# Mutating a nanobody against Pepyhexavirus Gp085

The target, Gp085 from Pepyhexavirus: MTDTLYLKEVFVGDTHQFAWLYATNTMNAESTPFPTEDEMITHVVGVFRDELFDENKLVVEATEEQREKLAVEYQKQFGVVDIPVDPPVEDEVPTVEPT

The starting nanobody, numbered sequentially along its chain: QVQLQESGGGLVQPGGSLRLSCAASGDFDSVFLVGWYRQAPGHQRELVAVKRNQDTEFYTESVKGRFTISRDNARKMVYLQMNSLKPEDTAVYYCNAIKLVSSGGRLEEYSYWGQGTQVTVSS

In silico complex, binder last:
């Protein structure tokens, strides 16, 4: 059973805040609320960096906008190498050739 | 249940070093994530560093290369080594622990905080 990460909105009194919930088969861990979504995103990327983009290790339940924010933040935190180790894949996907 | 007590704060000149300690009591073995946060007057609490396990550490950009988080499970301690301190590092520093909790149970809190320790960097 694959672990799941939920990005959720919570209320702290009248204030709308953000939290993540990490769920395994039997155990959960939930963050303290963050005042902003960007702070939650930063924390998630730092904590779950090894599995965040591997669906075999972690299923991430997030909106498309949140997924984009996660990807950008991941590159920010782990993209400290400005030069790719491998060259960009020059996989020229052929366009559909009309017959 | 986990209780956290910070120590090691104080007044230091720019360029100096401090080592913060966080002593945990209670069920430290169930702690999934440890971390350090800080809050300056008039600012929101901000993440400084977190540590999930021996291989997974994250630092906010402003402290990267200067601060080191470590965790001693046998002694139930969390540390923050702060080097090359700057005036902008002045804040109350809080130790944080996030527990793994049974998914079938009623859960009041996953997260535990210490009372804070003041770090002041002033020339």
């Amino acid at each position: 059973m694959t672990d799941t990460l939920y990005l959720k909105e919570v209320f702290v009194g009248d204030t709308h805040q953000f939290a993540w919930l990490y769920a395994t088969n039997t155990m959960n861990a939930e963050s303290t609320p963050f005042p902003t979504e960007d702070e939650m995103i930063t924390h998630v990327v730092g904590v779950f960096r090894d599995e965040l983009f591997d669906e075999n290790k972690l299923v991430v339940e997030a909106t498309e906008e949140q997924r984009e924010k996660l990807a950008v933040e991941y590159q920010k935190q782990f993209g400290v190498v400005d030069i790719p180790v491998d060259p960009p894949v020059e996989d020229e996907v052929p366009t559909v050739e009309p017959t | 249940q986990v209780q956290l007590q910070e120590s090691g704060g104080g007044l230091v000149q720019p360029g100096g070093s401090l080592r913060l300690s966080c002593a945990a009591s209670g069920d430290f073995d169930s702690v999934f994530l440890v971390g350090w946060y800080r809050q300056a007057p008039g600012h929101q609490r901000e993440l400084v560093a977190v540590k999930r396990n021996q291989d997974t550490e994250f630092y906010t950009e402003s402290v990267k290369g200067r601060f080191t988080i470590s965790r001693d499970n046998a002694r139930k301690m969390v540390y923050l080594q702060m080097n090359s301190l700057k005036p902008e590092d002045t804040a109350v520093y809080y130790c944080n622990a996030i527990k793994l909790v049974s998914s079938g149970g009623r859960l009041e809190e996953y997260s535990y905080w210490g009372q804070g320790t003041q770090v002041t960097v002033s020339s």

All structures and outcomes here were computed, and none was confirmed by experiment.

## Round 1: p.Arg52Thr/p.Phe58Tyr

Both mutations fell in the nanobody's CDR2. Arg52 had formed a salt bridge with target Glu51, hydrogen-bonded to the backbone of Val47 and lain against Val47 and Phe48. Binder Phe58 had rested on target Thr42, Gly46 and Gln77.

The variant was a far poorer predicted binder than the starting design and could not be placed reliably on the target. Threonine has neither arginine's reach nor its charge, which was a plausible cause, though the new hydroxyl at position 58 may also have contributed.

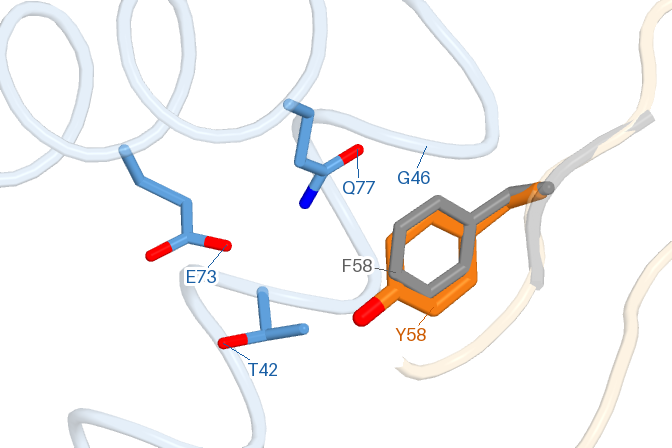
p.Phe58Tyr near target Thr42, Gly46 and Gln77, with the variant laid onto the earlier pose, the old side chain gray, the new one orange and target residues blue. Dashes in these pictures mark polar contacts in a single prediction; the text follows the consensus of the predictions, so the two can differ.

## Round 2: p.Leu100His/p.Tyr110Met

In CDR3, Leu100 had touched target Tyr22 and Met27, while Tyr110 had covered the target strand from Asn28 to Glu30.

With both replaced, the nanobody was expected to be a much weaker binder, and the starting sequence remained the working design. No trustworthy complex emerged. A polar imidazole may have suited the greasy patch poorly, or flexible methionine may have been no substitute for a flat ring.

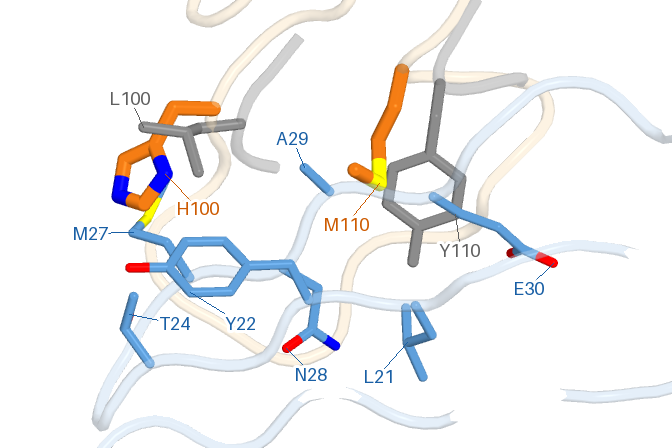
p.Leu100His/p.Tyr110Met near target Tyr22, Met27 and Asn28 to Glu30, with the variant laid onto the earlier pose.

## Round 3: p.Leu100Ala/p.Ser111Asn

This pair shortened Leu100, the binder's contact with target Tyr22 and Met27, and put an amide in place of Ser111, which had leaned on target Thr32.

The result was a better predicted binder and became the working design. Ala100 kept Met27 but no longer reached Tyr22. Asn111 stayed against Thr32 and hydrogen-bonded to the target backbone at Glu30, Ser31 and Thr32. An amide suits exposed backbone, and a smaller residue at 100 may have let CDR3 settle differently, but the two effects could not be separated.

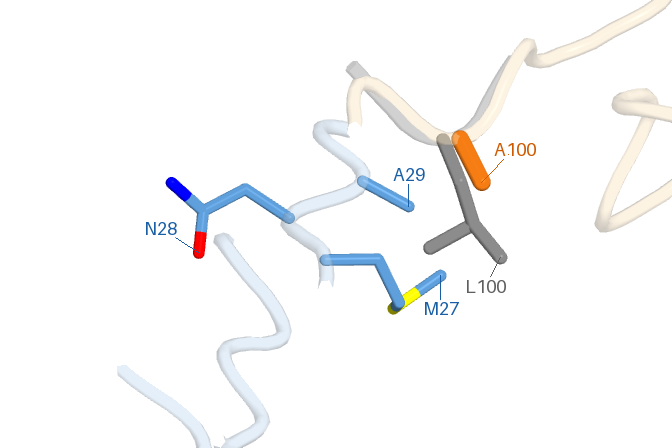
p.Leu100Ala beside target Met27, Asn28 and Ala29, with the old binder laid onto the new pose.

## Round 4: p.Tyr110Trp

Here Tyr110, the CDR3 ring lying over target Asn28, Ala29 and Glu30, was enlarged to tryptophan.

This single mutation made a much poorer predicted binder, with no dependable docking, and it was dropped. Aromatic character alone was evidently insufficient. The indole may have been too bulky for the space along the strand, or the tyrosine hydroxyl may have mattered.

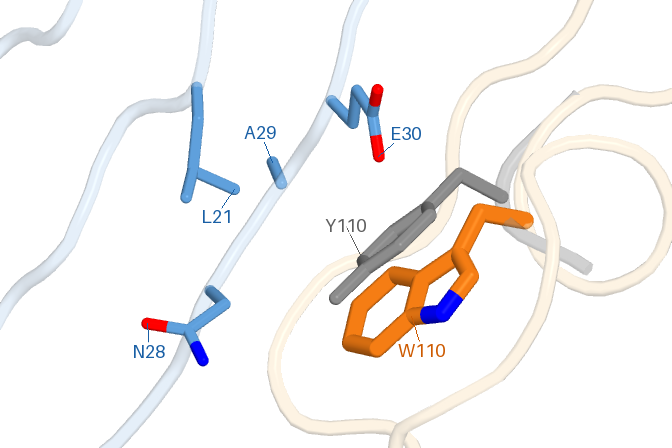
p.Tyr110Trp near target Leu21 and Asn28 to Glu30, with the variant laid onto the earlier pose.

## Round 5: p.Val50Ser

Val50 in CDR2 had made a nonpolar contact with His43, on a target helix.

The serine variant was expected to be a stronger binder, and it took over as the working design. Ser50 remained against His43 and now hydrogen-bonded to it, so the likely gain was a polar partner for the imidazole. Elsewhere, binder Phe58 traded target Gln77 for His43 and Asn111 gained a hydrogen bond to Thr32, while binder Ile98 and Tyr110 lost touch with Trp20 and Asn28, respectively.

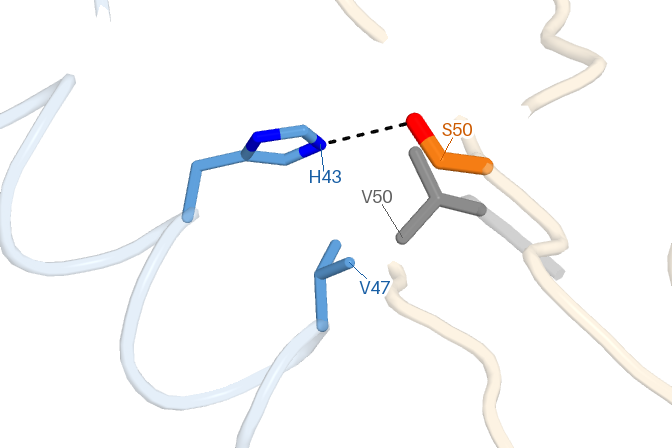
p.Val50Ser beside target His43 and Val47.

## Round 6: p.Ser102Val/p.Ser103His

These neighboring CDR3 serines faced a target loop. Ser102 had only grazed Thr26 and Met27. Ser103 had nestled against both and hydrogen-bonded to the backbone of Asn25 and Thr26, partly through its own main chain.

The pair gave a poorer predicted binder and was not kept. Val102 stayed as peripheral as the serine had been, whereas His103 retained only a contact with Thr26 and none of the hydrogen bonds. That pointed to position 103, where a small hydroxyl residue probably fitted the loop backbone better than a ring.

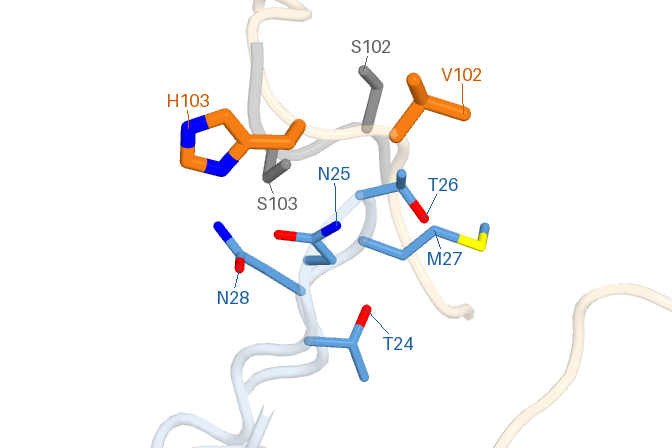
p.Ser102Val/p.Ser103His along the target segment from Thr24 to Asn28.

## Round 7: p.Thr56Ile/p.Asn111Ser

Thr56 in CDR2 had touched target Val47. Asn111, by now hydrogen-bonded just to target Thr32, was returned to its original serine.

Together these yielded a better predicted binder, the new working design. Ile56 spanned Val47 and Arg49, and Ser111 preserved the bond to Thr32. Binder Glu57 gained a backbone hydrogen bond to target Arg49, and binder Ile98 and Tyr110 picked up Ser31 and Asn28, respectively, though Ser103 let go of Asn25. Isoleucine's larger nonpolar surface suits a valine and the aliphatic stem of an arginine, making it the likelier contributor, although it was not tested alone.

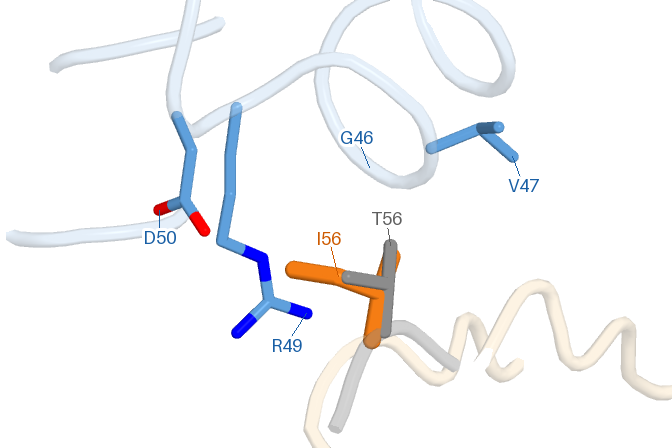
p.Thr56Ile beside target Gly46, Val47, Arg49 and Asp50.

## Round 8: p.Lys99Arg/p.Ser102Phe

Both CDR3 residues had been at the margin of the interface, Lys99 brushing target Asn28 and Ala29, and Ser102 brushing Thr26 and Met27.

This variant was expected to be a weaker binder, so the working design stood. Arg99 remained marginal. Phe102 did settle against Met27, but binder Ser103 lost a hydrogen bond to that residue's backbone. The ring may have gained its contact by disturbing its neighbor, though an effect of Arg99 could not be excluded.

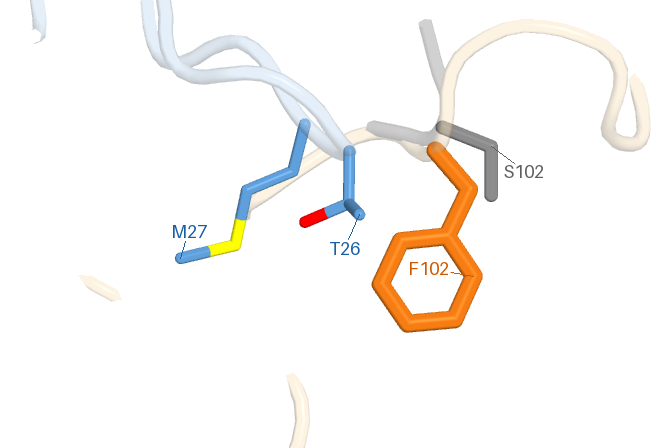
p.Ser102Phe beside target Thr26 and Met27.

## Round 9: p.Phe32Ala

Phe32 in CDR1 had sat in a hydrophobic cluster formed by target Trp20, Tyr22, Ala29 and Phe48.

Cutting it back to alanine left a far poorer predicted binder, which was discarded. The nanobody no longer found a well-defined position on the target. A methyl group could hardly fill the space among those aromatic side chains, suggesting that the phenyl ring was a principal anchor.

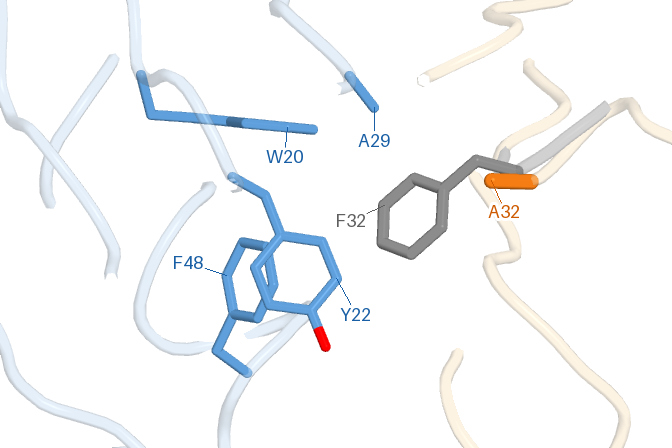
p.Phe32Ala among target Trp20, Tyr22, Ala29 and Phe48, with the variant laid onto the earlier pose.

## Round 10: p.Ile98Asn/p.Ala100Gln

Amides replaced two nonpolar CDR3 residues: Ile98, which had lain against target Glu30 and Ser31, and Ala100, which had touched Met27.

A much weaker binder was expected from this combination, and it went no further. The modelled complex was too uncertain to read contacts from. Burying amides without hydrogen-bond partners is costly, which might have applied at either position.

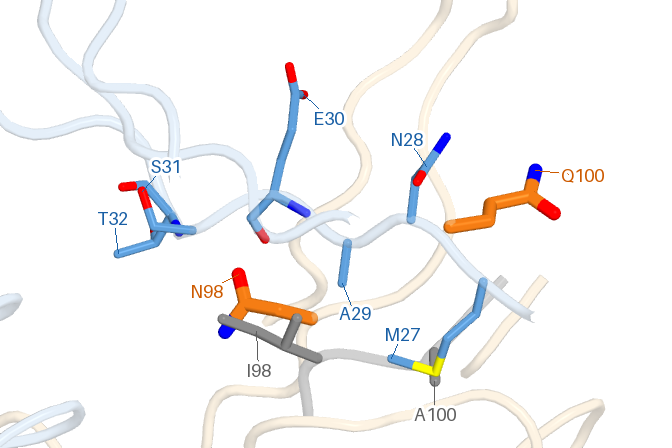
p.Ile98Asn/p.Ala100Gln along the target segment from Met27 to Thr32.

## Round 11: p.Ala100Leu/p.Val101Tyr

Ala100, next to target Met27, reverted to leucine. Binder Val101, which had paired backbone to backbone with target Asn28, became tyrosine.

The variant was neither a better nor a poorer predicted binder, and the working design stayed. Leu100 touched Met27, and Tyr101 kept the main-chain bond while adding a contact with Asn28 and a hydrogen bond to Glu30. Meanwhile binder Tyr110 lost Asn28 and Ala29, and Ile98 lost Ser31, so gains and losses may have cancelled. Leucine was at least tolerable at position 100 in this setting.

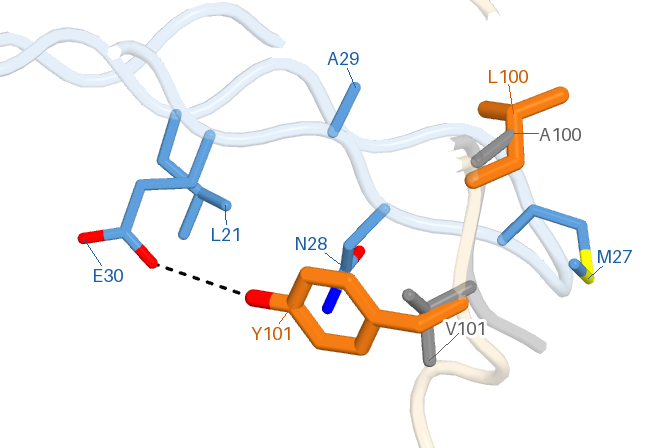
p.Ala100Leu/p.Val101Tyr near target Leu21 and Met27 to Glu30.

## Round 12: p.Arg52Asn

This time binder Arg52 was changed alone. It had bridged to target Glu51, bonded to the Val47 backbone and stretched across Val47 and Phe48.

Asparagine made the nanobody a far poorer predicted binder, without a credible docked arrangement, and arginine was retained. A short, neutral amide presumably could not both span the hydrophobic residues and reach the carboxylate. Loss of the arginine could therefore have been enough to explain round 1.

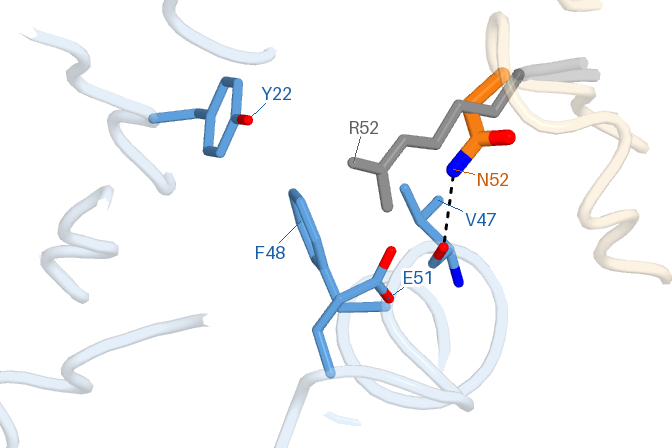
p.Arg52Asn near target Tyr22, Val47, Phe48 and Glu51.

## Round 13: p.Val101Tyr/p.Ser111Asn

Binder Val101 had held target Asn28 through its main chain, and Ser111 had hydrogen-bonded to target Thr32.

With tyrosine and asparagine in their places, the design was expected to be about as strong a binder as before, and it was not adopted. Both hydrogen bonds survived, while binder Ser103 shifted a backbone bond from target Met27 to Asn25. Tyr101 again lay against Asn28, and Tyr110 again lost Asn28 and Ala29, as though the two rings competed for one stretch of strand. Serine and asparagine appeared roughly interchangeable at 111.

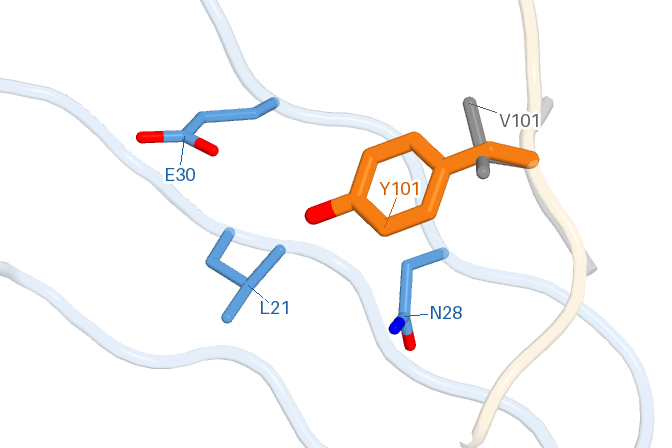
p.Val101Tyr near target Leu21, Asn28 and Glu30.

## Round 14: p.Ile56Val/p.Ile98Lys

Binder Ile56 had covered target Val47 and Arg49, and Ile98 had rested on target Glu30 and Ser31.

The double mutant proved a much poorer predicted binder and was set aside, with no reliable pose to inspect. Valine removed only one carbon, so the lysine seemed the likelier cause despite the nearby acidic Glu30. As in round 10, a polar residue at 98 accompanied the loss, but neither round isolated it.

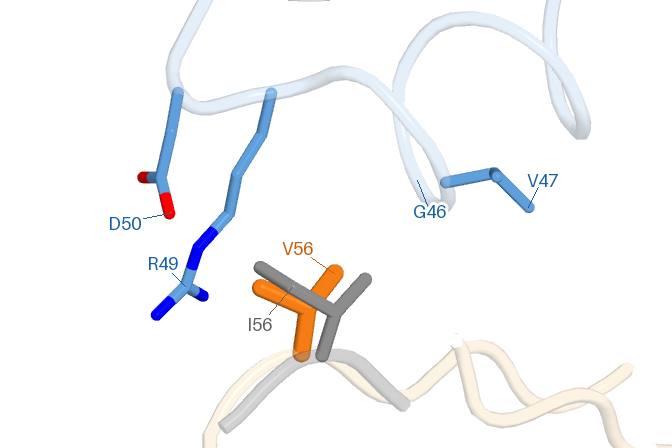
p.Ile56Val beside target Gly46, Val47, Arg49 and Asp50.

## Round 15: p.Tyr110Val

Binder Tyr110, spread over target Asn28, Ala29 and Glu30, was reduced to a small branched side chain.

The nanobody was now expected to be a weaker binder, and the tyrosine stayed. Val110 only skimmed Glu30. Binder Val101 moved against Asn28, and the backbone bond to target Arg49 passed from binder Glu57 to Asp55. Valine was probably too short to cover the strand; since larger tryptophan had fared worse still, the site seemed to need tyrosine's particular shape.

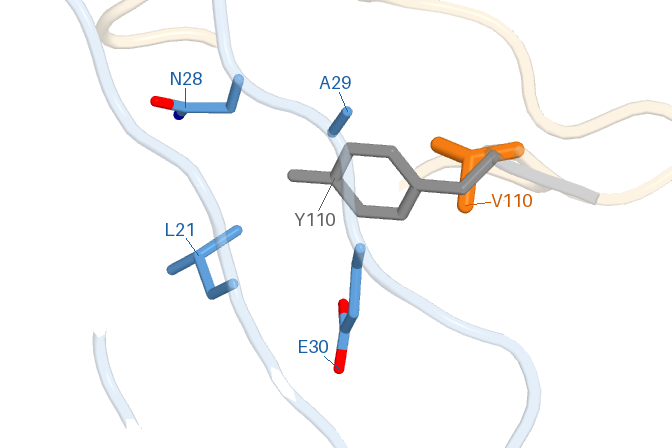
p.Tyr110Val near target Leu21 and Asn28 to Glu30.

## Round 16: p.Phe32Ser

Serine replaced binder Phe32, the ring enclosed by target Trp20, Tyr22, Ala29 and Phe48.

What resulted was a far poorer predicted binder that could not be positioned with confidence, leaving the working design unchanged. Like alanine, serine would have left the cluster unfilled, so the missing ring was the likely common cause.

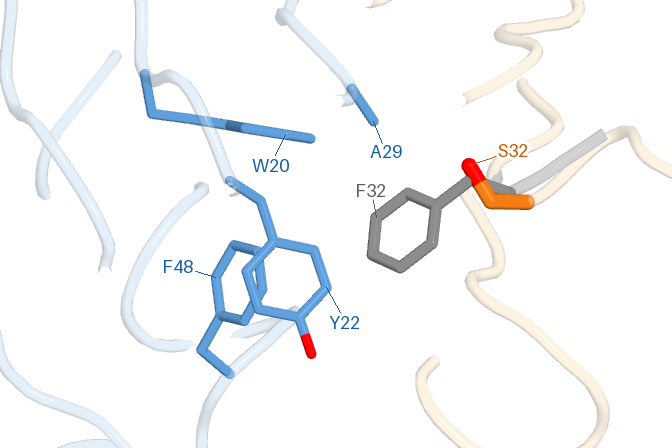
p.Phe32Ser among target Trp20, Tyr22, Ala29 and Phe48, with the variant laid onto the earlier pose.

## The resulting design

The best design overall came from round 7 and carried p.Val50Ser/p.Thr56Ile/p.Leu100Ala, with position 111 back at serine. It was a far better predicted binder than the starting nanobody, and its interface was modelled with confidence.

Its sequence: QVQLQESGGGLVQPGGSLRLSCAASGDFDSVFLVGWYRQAPGHQRELVASKRNQDIEFYTESVKGRFTISRDNARKMVYLQMNSLKPEDTAVYYCNAIKAVSSGGRLEEYSYWGQGTQVTVSS

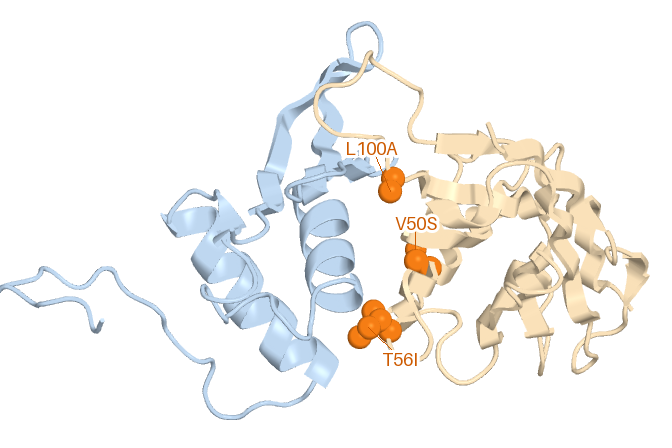
The whole final complex, with the target pale blue, the binder pale orange and the side chains that differ from the start as orange spheres.

## What Gp085 wants from a binder

The predictions favored three anchors on the binder: Phe32 in the hydrophobic cluster of target Trp20, Tyr22, Ala29 and Phe48; long, positive Arg52 reaching across Val47 and Phe48 to Glu51; and Tyr110 over the Asn28 to Glu30 strand. Around these, they favored a small hydrogen-bonding residue at binder position 50 for target His43. Paired mutations suggested, less firmly, isoleucine at 56 and 98, a nonpolar residue at 100 facing target Met27, and serine at 103 for the backbone around target Thr26. Position 101 bonded through its main chain and accepted valine or tyrosine, while 111 accepted serine or asparagine.

The predictions argued against shrinking Phe32, shortening and neutralizing Arg52, or making Tyr110 larger or smaller. More tentatively, they disfavored polar side chains at 98 and 100 and bulk at 102 and 103, where added contact never made up for lost hydrogen bonds to the target's loop.